The surface this nanobody covers, on a plasmid stabilization protein from Bacteroidota, is mostly helical, with a strand along one side, and it mixes aromatic and aliphatic side chains with polar and charged ones. All structures and changes in binding described here are computed, not measured.

Target sequence: MVTNNIEIVWTKPAQNQLREIYKYISKESIQNATRVINDLTHAVANIANHPEKHKIDQYKTDNDGTYRASEKHHFRVSYRNENQIIRILRIRHTKMNP

Starting nanobody, numbered sequentially along the chain: AVQLQASGGGFVQPGGSLRLSCAASGFTSTIHAVGWFRQAPGKEREFVSAIDRFLELAYYADSVKGRFTISRDNSKNTVYLQMNSLRAEDTATYYCAASHKVTASSVEEYDYWGQGTQVTVSS

Folding the sequences together gives this model.
């Protein structure tokens, strides 16, 4: 059986940003915060299945094609795909700096 | 492979304390929560407490709030449940489990389960 050995690594900034998103949304709705965070973490997990599916990060200066971004719920997940390691770099609202 | 090993159960008098440990190995980066459940004889497995890996949030069933504290030690990949002010109704087999979801508090939301450790509270 062919197995996919792509590893996802959450950088500390991305972990912190996920936490801040949860805190922000939960001020109005814990249920919505949970839904959004679970949708975001699911989207990250799906990056490993199709790492080249999403567009190259047009906001990354001198991008050699390894920096990509995915959008969900008005949040942009920026990541780098190198040698079967997908490193989650940032999660930011699309109306903020990418 | 994902493995979870619960330990630290035992016999204790009412009002006493125990600390359970859940040693985890083989976790993928898509596992976001570790939780504790318990099952007394003749009852369904019920949620006790959980902690999210990234959100730094701890959750408790109403029946244990103020008495139980969940924590984790990232250096040992271990989650702890400190159980204080134990009561006879806390007697159960305690299981640790892991979920791909954040804020998971139901049996159906947990994907991986360890073997249980027995906690018995009696005078």
């Amino acid at each position: 059986m062919v197995t996919n050995n792509i590893e996802i690594v959450w950088t500390k900034p991305a972990q912190n940003q996920l936490r801040e998103i949860y805190k922000y949304i939960s001020k109005e709705s814990i249920q919505n915060a949970t839904r959004v965070i679970n949708d975001l973490t699911h989207a990250v997990a799906n990056i490993a299945n199709h790492p080249e599916k999403h567009k190259i990060d047009q906001y990354k200066t001198d991008n050699d094609g390894t920096y990509r971004a995915s959008e969900k719920h008005h949040f942009r997940v920026s990541y780098r795909n190198e040698n079967q390691i997908i490193r989650i770099l940032r999660i930011r609202h699309t109306k903020m700096n990418p | 492979a994902v493995q979870l090993q619960a330990s630290g159960g035992g016999f204790v008098q009412p009002g006493g304390s125990l600390r359970l440990s859940c040693a985890a190995s083989g976790f993928t980066s898509t596992i976001h929560a570790v939780g504790w459940f318990r099952q007394a004889p003749g009852k369904e497995r019920e949620f006790v407490s959980a902690i999210d890996r990234f959100l730094e949030l701890a959750y408790y069933a109403d029946s244990v709030k103020g008495r139980f504290t969940i924590s984790r030690d990232n250096s040992k990949n271990t989650v702890y449940l400190q159980m204080n002010s134990l009561r006879a109704e806390d007697t159960a087999t305690y299981y640790c489990a892991a979920s791909h979801k954040v804020t998971a508090s139901s049996v159906e939301e947990y994907d991986y389960w360890g073997q249980g450790t027995q906690v018995t509270v009696s005078s």

At the start, CDR1 has Ser29 against target Ile8, hydrogen bonded to its backbone, Thr30 on target Ala45, and His32 on target Trp10 and Thr41. In CDR2, Phe54, Leu55 and Leu57 together cover target Trp10, Gln15, Leu18 and Tyr22, while Glu56 forms a salt bridge with target Arg19. In CDR3, Lys101, Val102 and Thr103 meet target Thr34, Ile37 and Asn38.

What T103I does to predicted binding is strengthen it. The threonine hydrogen bonds to target Thr34; isoleucine gives up that bond, rests against target Thr34 and Tyr22, and adds a backbone hydrogen bond to target Asn38. The extra nonpolar contact probably outweighs the losses, which include the binder's Glu56 salt bridge. This variant becomes the current lead.

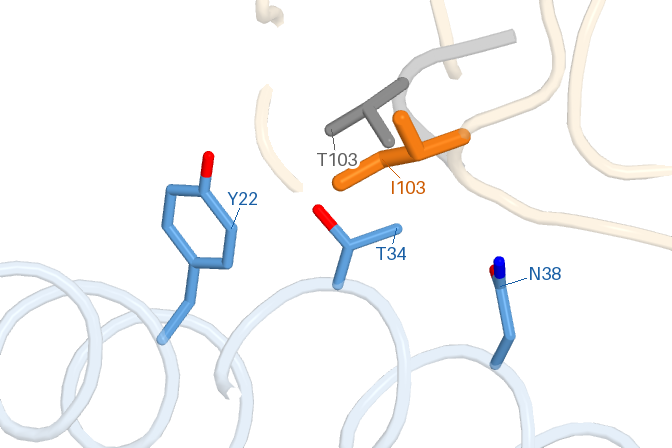
T103I is shown with the old side chain in gray, the new one in orange, and target Tyr22, Thr34 and Asn38 in blue. Each close-up shows one of several predicted models, with close polar atoms joined by dashes; a bond that most other predictions lack is treated as absent in the text.

S29I makes modelled binding much weaker. Serine hydrogen bonds to the backbone of target Ile8, and with isoleucine there the nanobody cannot be placed reliably. An exposed strand backbone plausibly suits a small hydroxyl better than a branched hydrocarbon, which has no way to make that bond. Ser29 stays.

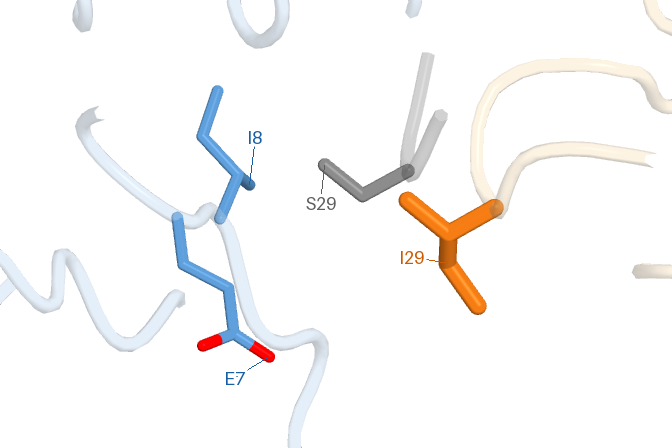
S29I is shown beside target Glu7 and Ile8.

Should the binder carry H32V, its affinity for the target is expected to fall sharply. In the current lead His32 only grazes target Thr41, and valine does the same. Elsewhere the binder's Glu56 salt bridge returns, but Leu55 leaves target Arg19, Val102 leaves target Thr41, and Ile103 loses its backbone bond to target Asn38. The local contacts do not explain so large a drop, and the substitution is set aside.

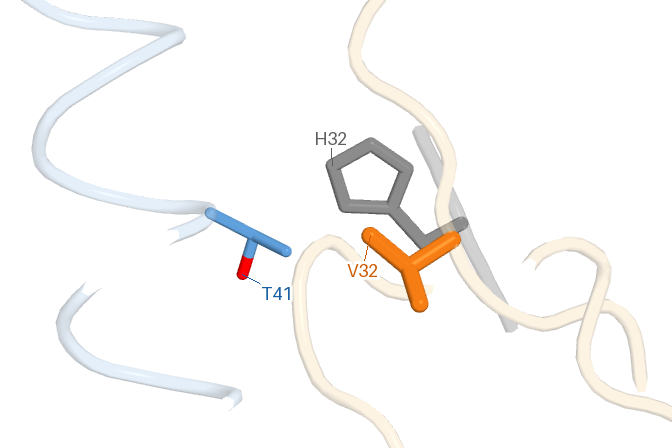
H32V is shown next to target Thr41.

What D52N does to computed binding is leave it about as it is. Neither aspartate nor asparagine keeps a steady contact with the target from this CDR2 position, so removing the charge seems to matter little. The current lead keeps Asp52.

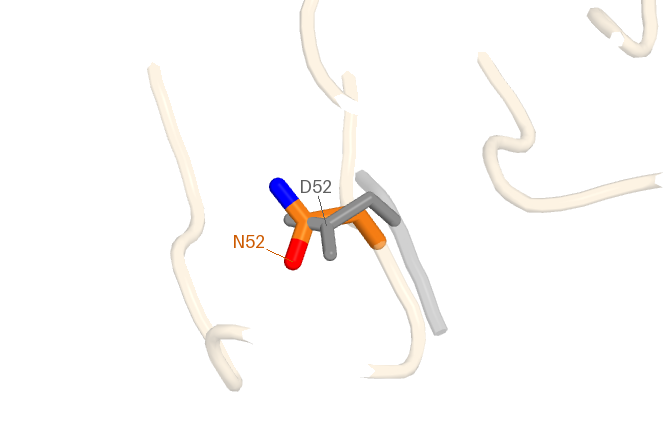
D52N is shown with no target residue near enough to draw.

L57F makes predicted binding hardly any different. Leucine lies against target Tyr22, and the larger ring reaches target Arg19 as well. Meanwhile binder Leu55 takes over from Phe54 the contacts with target Gln15 and Leu18 and the backbone bond to target Arg19. This looks like a reshuffle within CDR2 with little net gain, and Leu57 is retained.

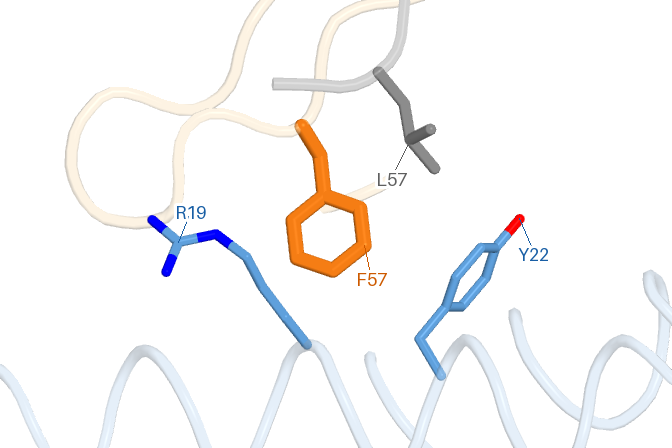
L57F is shown with target Arg19 and Tyr22.

Should the binder carry H32Q+F54S+L55E+K101Y, its predicted affinity will fall steeply. No dependable pose emerges, so there are only the old contacts to go on: His32 brushing target Thr41, Phe54 on target Trp10, Gln15 and Leu18, Leu55 on target Arg19 and Tyr22, and Lys101 on target Asn38. Making the hydrophobic part of CDR2 polar is a reasonable suspect, but no substitution is isolated here, and none is kept.

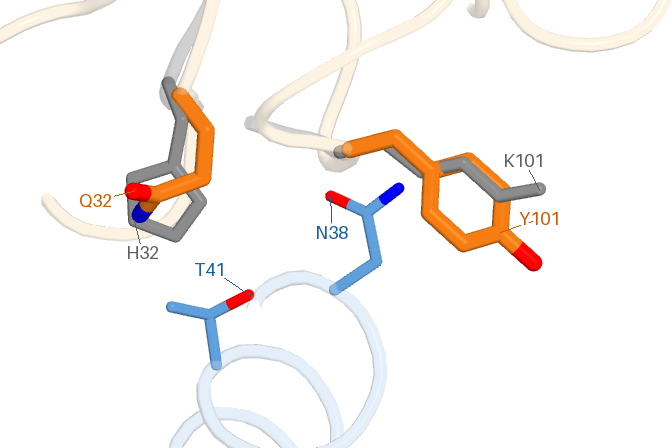
K101Y and H32Q, laid onto the earlier design's pose, are shown with target Asn38 and Thr41.

What L55H does to modelled binding is strengthen it. Leucine lies on target Arg19 and Tyr22, whereas histidine sits against target Trp10 and Leu18, hydrogen bonds to the backbone of target Gln15, and uses its own backbone to bond to target Arg19. It takes over much of the role of binder Phe54, which keeps only target Trp10. Binder His32 also settles on target Trp10 and Thr41, and Leu57 reaches target Arg19. A ring that can both pack and hydrogen bond may suit this partly polar site. L55H joins T103I in the current lead.

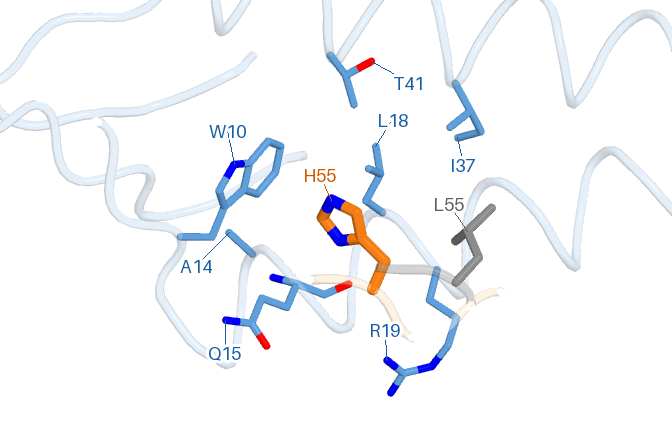
L55H is shown among target Trp10, Ala14, Gln15, Leu18, Arg19, Ile37 and Thr41.

K101P makes computed binding far weaker. Lysine lies along target Asn38, and the proline variant has no trustworthy placement. Proline restricts the backbone and removes its amide hydrogen, so it may distort the stretch of CDR3 from which Val102 and Ile103 bond to that same asparagine. Lys101 remains.

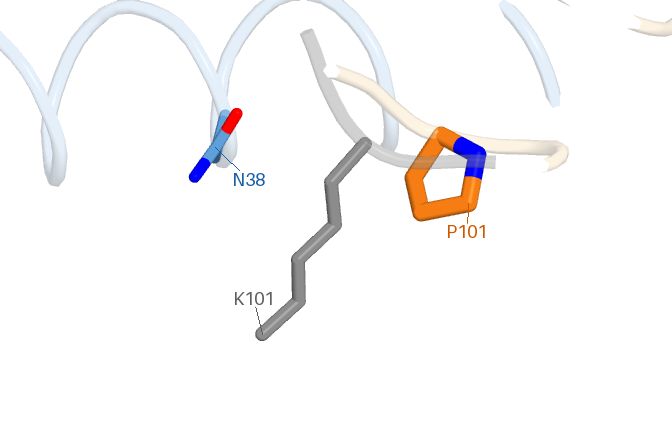
K101P, laid onto the earlier design's pose, is shown with target Asn38.

With S29K+F54I+V102L+I103P, the binder's affinity is predicted to fall a long way. The pose is again uncertain. These substitutions touch all three loops, replacing Ser29 at target Ile8, Phe54 at target Trp10, Val102 at target Ile37 and Thr41, and Ile103 at target Tyr22 and Thr34. Losing the serine hydroxyl or putting proline into CDR3 could each be costly, but the effects cannot be separated. The current lead is unchanged.

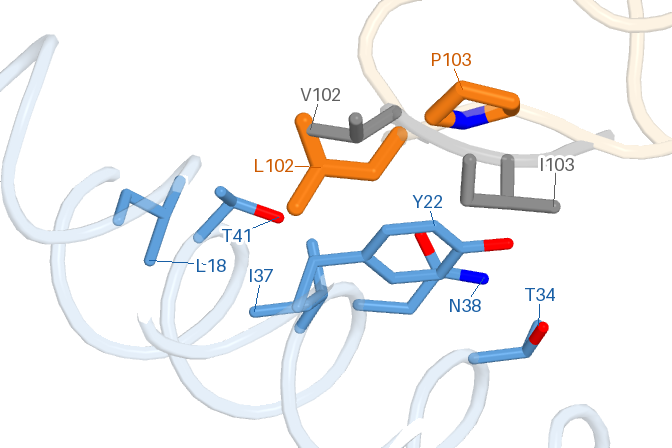
V102L and I103P, laid onto the earlier design's pose, are shown with target Leu18, Tyr22, Thr34, Ile37, Asn38 and Thr41.

What S29V+L57W+K101L+V102A does to predicted binding is weaken it. Val29 touches target Glu7 and Ile8 without serine's hydrogen bond, and Trp57 keeps target Tyr22 while trading target Arg19 for Leu18 and Ile37. Leu101 still meets target Asn38, as does the backbone of Ala102, but alanine loses valine's contact with target Ile37 and Thr41. The pose shifts, and binder His55 comes away from target Trp10 and Leu18. The new contacts apparently fail to repay the old, and the set is dropped.

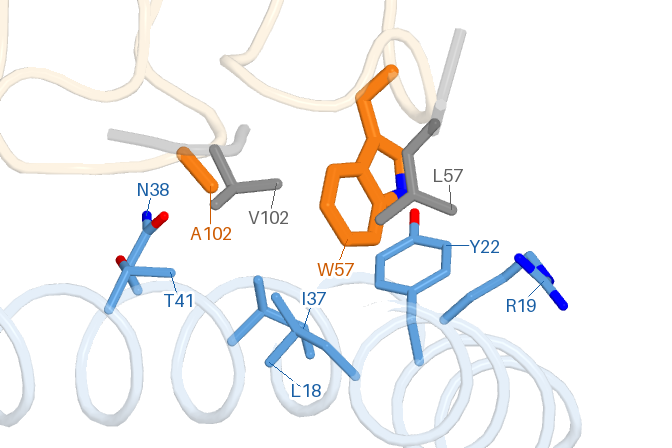
V102A and L57W are shown with target Leu18, Arg19, Tyr22, Ile37, Asn38 and Thr41.

H32W makes modelled binding much weaker. Tryptophan keeps histidine's contacts with target Trp10 and Thr41 and extends to target Leu18. Binder His55, however, loses its hold on target Trp10 and Leu18 and its backbone bond to target Arg19. The indole probably crowds CDR2 out of this shared site, a cost that the regained Glu56 salt bridge does not seem to cover. The current lead keeps His32.

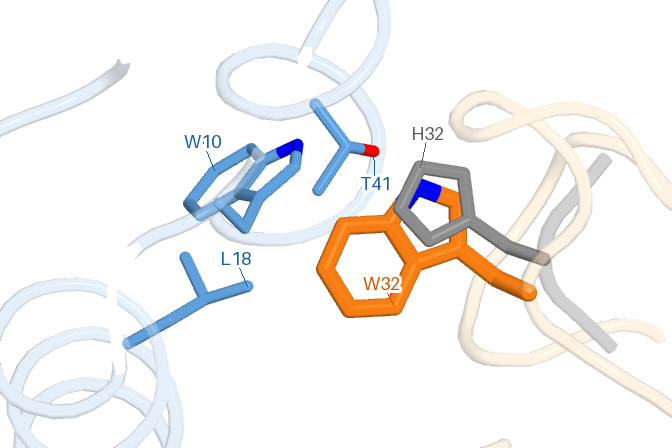
H32W is shown with target Trp10, Leu18 and Thr41.

Should the binder carry S29G+H55F+V102T+I103V, its computed affinity will drop sharply. Gly29 lets go of target Ile8. Phe55 spreads over target Trp10, Gln15, Leu18 and Thr41 but lacks histidine's bond to the target's Gln15 backbone. Thr102 hydrogen bonds to target Thr41 where valine simply rests on it, and Val103 keeps isoleucine's contacts and adds target Ile37. With so much of the interface intact, release of the strand is one possible cause, though the contacts do not settle it. None of these is carried forward.

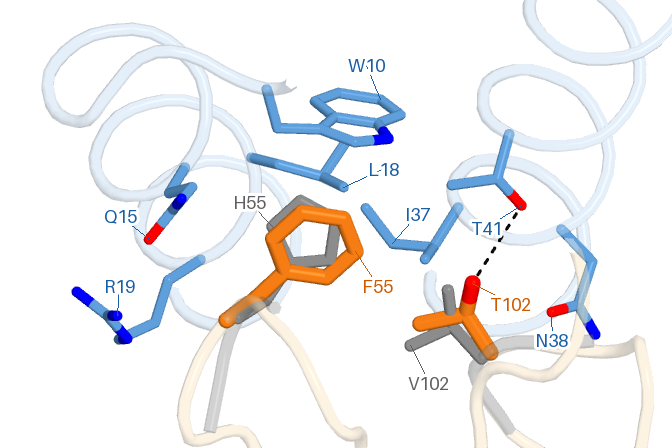
H55F and V102T are shown with target Trp10, Gln15, Leu18, Arg19, Ile37, Asn38 and Thr41.

What I103L does to predicted binding is weaken it greatly. Isoleucine fits against target Tyr22 and Thr34 with its backbone bonded to target Asn38, yet its isomer yields no reliable pose. Threonine, valine and isoleucine all branch at the beta carbon and all appear here in defined poses, so that shape may help set the loop. Ile103 stays.

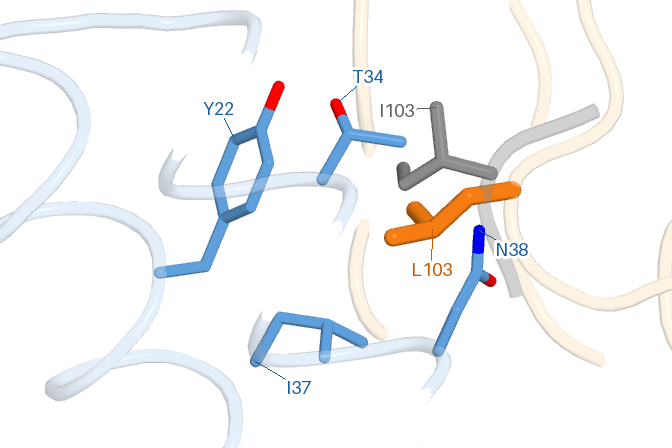
I103L is shown with target Tyr22, Thr34, Ile37 and Asn38.

H32Y+F54L+H55L+H100R makes modelled binding stronger. Tyr32 hydrogen bonds to target Trp10 in place of histidine's packing. Where Phe54 touches only target Trp10, Leu54 also covers target Gln15 and Leu18 and bonds through its backbone to that glutamine. Leu55 gives up histidine's contacts with target Trp10 and Gln15 and spans target Leu18, Arg19, Tyr22 and Ile37, keeping the backbone bond to the arginine. Binder position 100 has no lasting contact as either histidine or arginine. Elsewhere, Leu57 leaves target Arg19, Glu56 regains its salt bridge, and Ile103 reaches target Ile37. The paired leucines may share the hydrophobic surface more effectively, but the credit belongs to the whole set, which becomes part of the current lead.

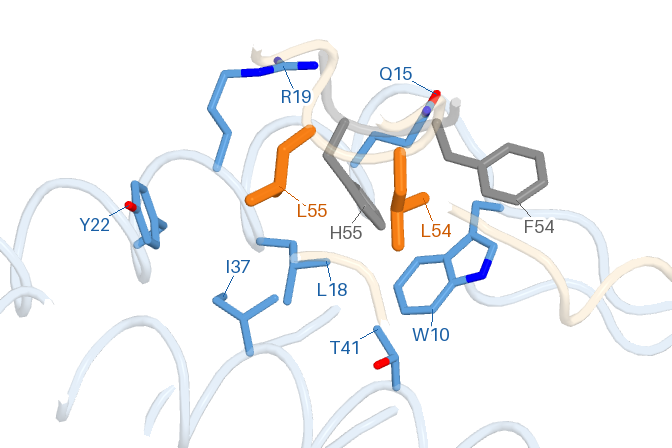
H55L and F54L are shown with target Trp10, Gln15, Leu18, Arg19, Tyr22, Ile37 and Thr41.

Should the binder carry L54G, its affinity is expected to fall steeply. Glycine removes the side chain that covers target Trp10, Gln15 and Leu18, and no convincing pose remains. Both the lost hydrophobic contact and a more flexible CDR2 could contribute, so Leu54 is retained.

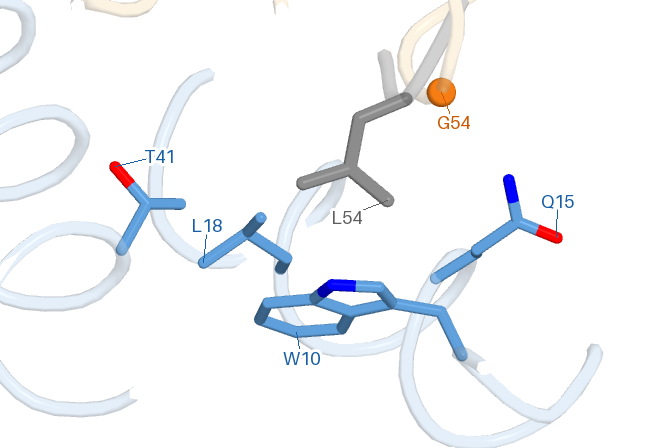
L54G, laid onto the earlier design's pose, is shown with target Trp10, Gln15, Leu18 and Thr41.

What Y32A does to computed binding is weaken it. Alanine loses tyrosine's hydrogen bond to target Trp10 and finds no steady partner. Binder Ser29 also leaves target Ile8 and Thr30 leaves target Ala45, while Leu57 and Tyr59 pick up target Arg19 and Tyr22, respectively. The tyrosine seems to help hold the rest of CDR1 against the target, and it stays.

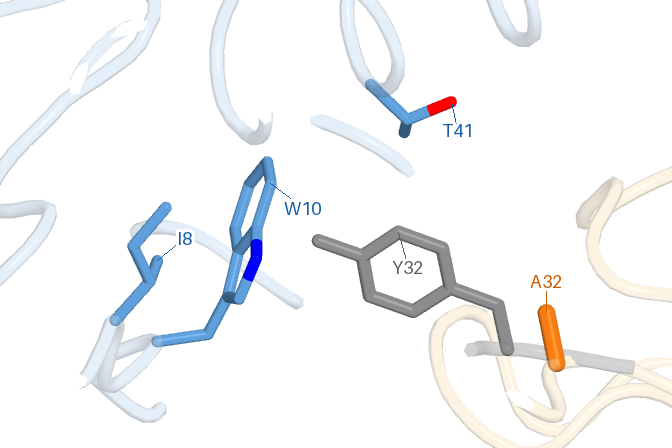
Y32A is shown with target Ile8, Trp10 and Thr41.

The best design overall is therefore the starting nanobody with H32Y+F54L+H100R+T103I, position 55 having returned to leucine. Its predicted binding is far stronger than that of the start, and its interface is modelled with confidence.

Final sequence: AVQLQASGGGFVQPGGSLRLSCAASGFTSTIYAVGWFRQAPGKEREFVSAIDRLLELAYYADSVKGRFTISRDNSKNTVYLQMNSLRAEDTATYYCAASRKVIASSVEEYDYWGQGTQVTVSS

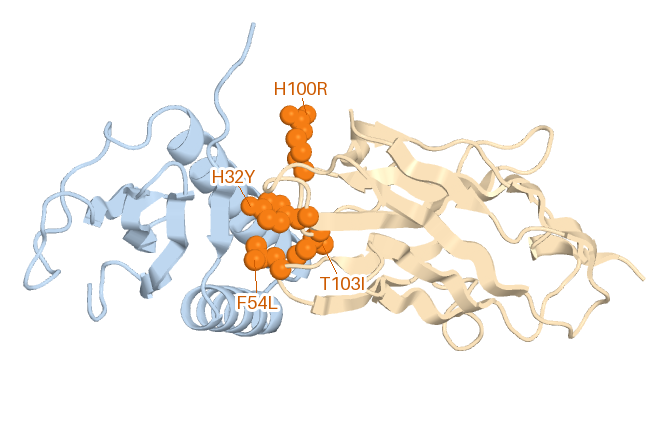
The whole final complex is shown with the target in pale blue, the binder in pale orange, and the side chains that differ from the start as orange spheres.

Against this target, the predictions favor medium-sized hydrophobic side chains framed by hydrogen bonds. In CDR2, that means leucines at 54 and 55 covering target Trp10, Leu18, Tyr22 and Ile37, with Glu56 paired to target Arg19. Histidine also serves at 55 beside Phe54, and either leucine or phenylalanine serves at 57. In CDR3, they favor beta-branched Val102 and Ile103 around target Ile37, with their backbones bonded to target Asn38 and Lys101 alongside. In CDR1, they favor Ser29 bonded to the backbone of target Ile8, and a polar ring at 32, histidine or the final design's tyrosine, next to target Trp10.

They disfavor giving up the serine at binder position 29, small aliphatic residues or tryptophan at 32, glycine at 54, proline at 101 and leucine at 103. A larger side chain that touches more of the target is no assurance of better predicted binding, since its neighbors on the binder may lose their own contacts in the exchange.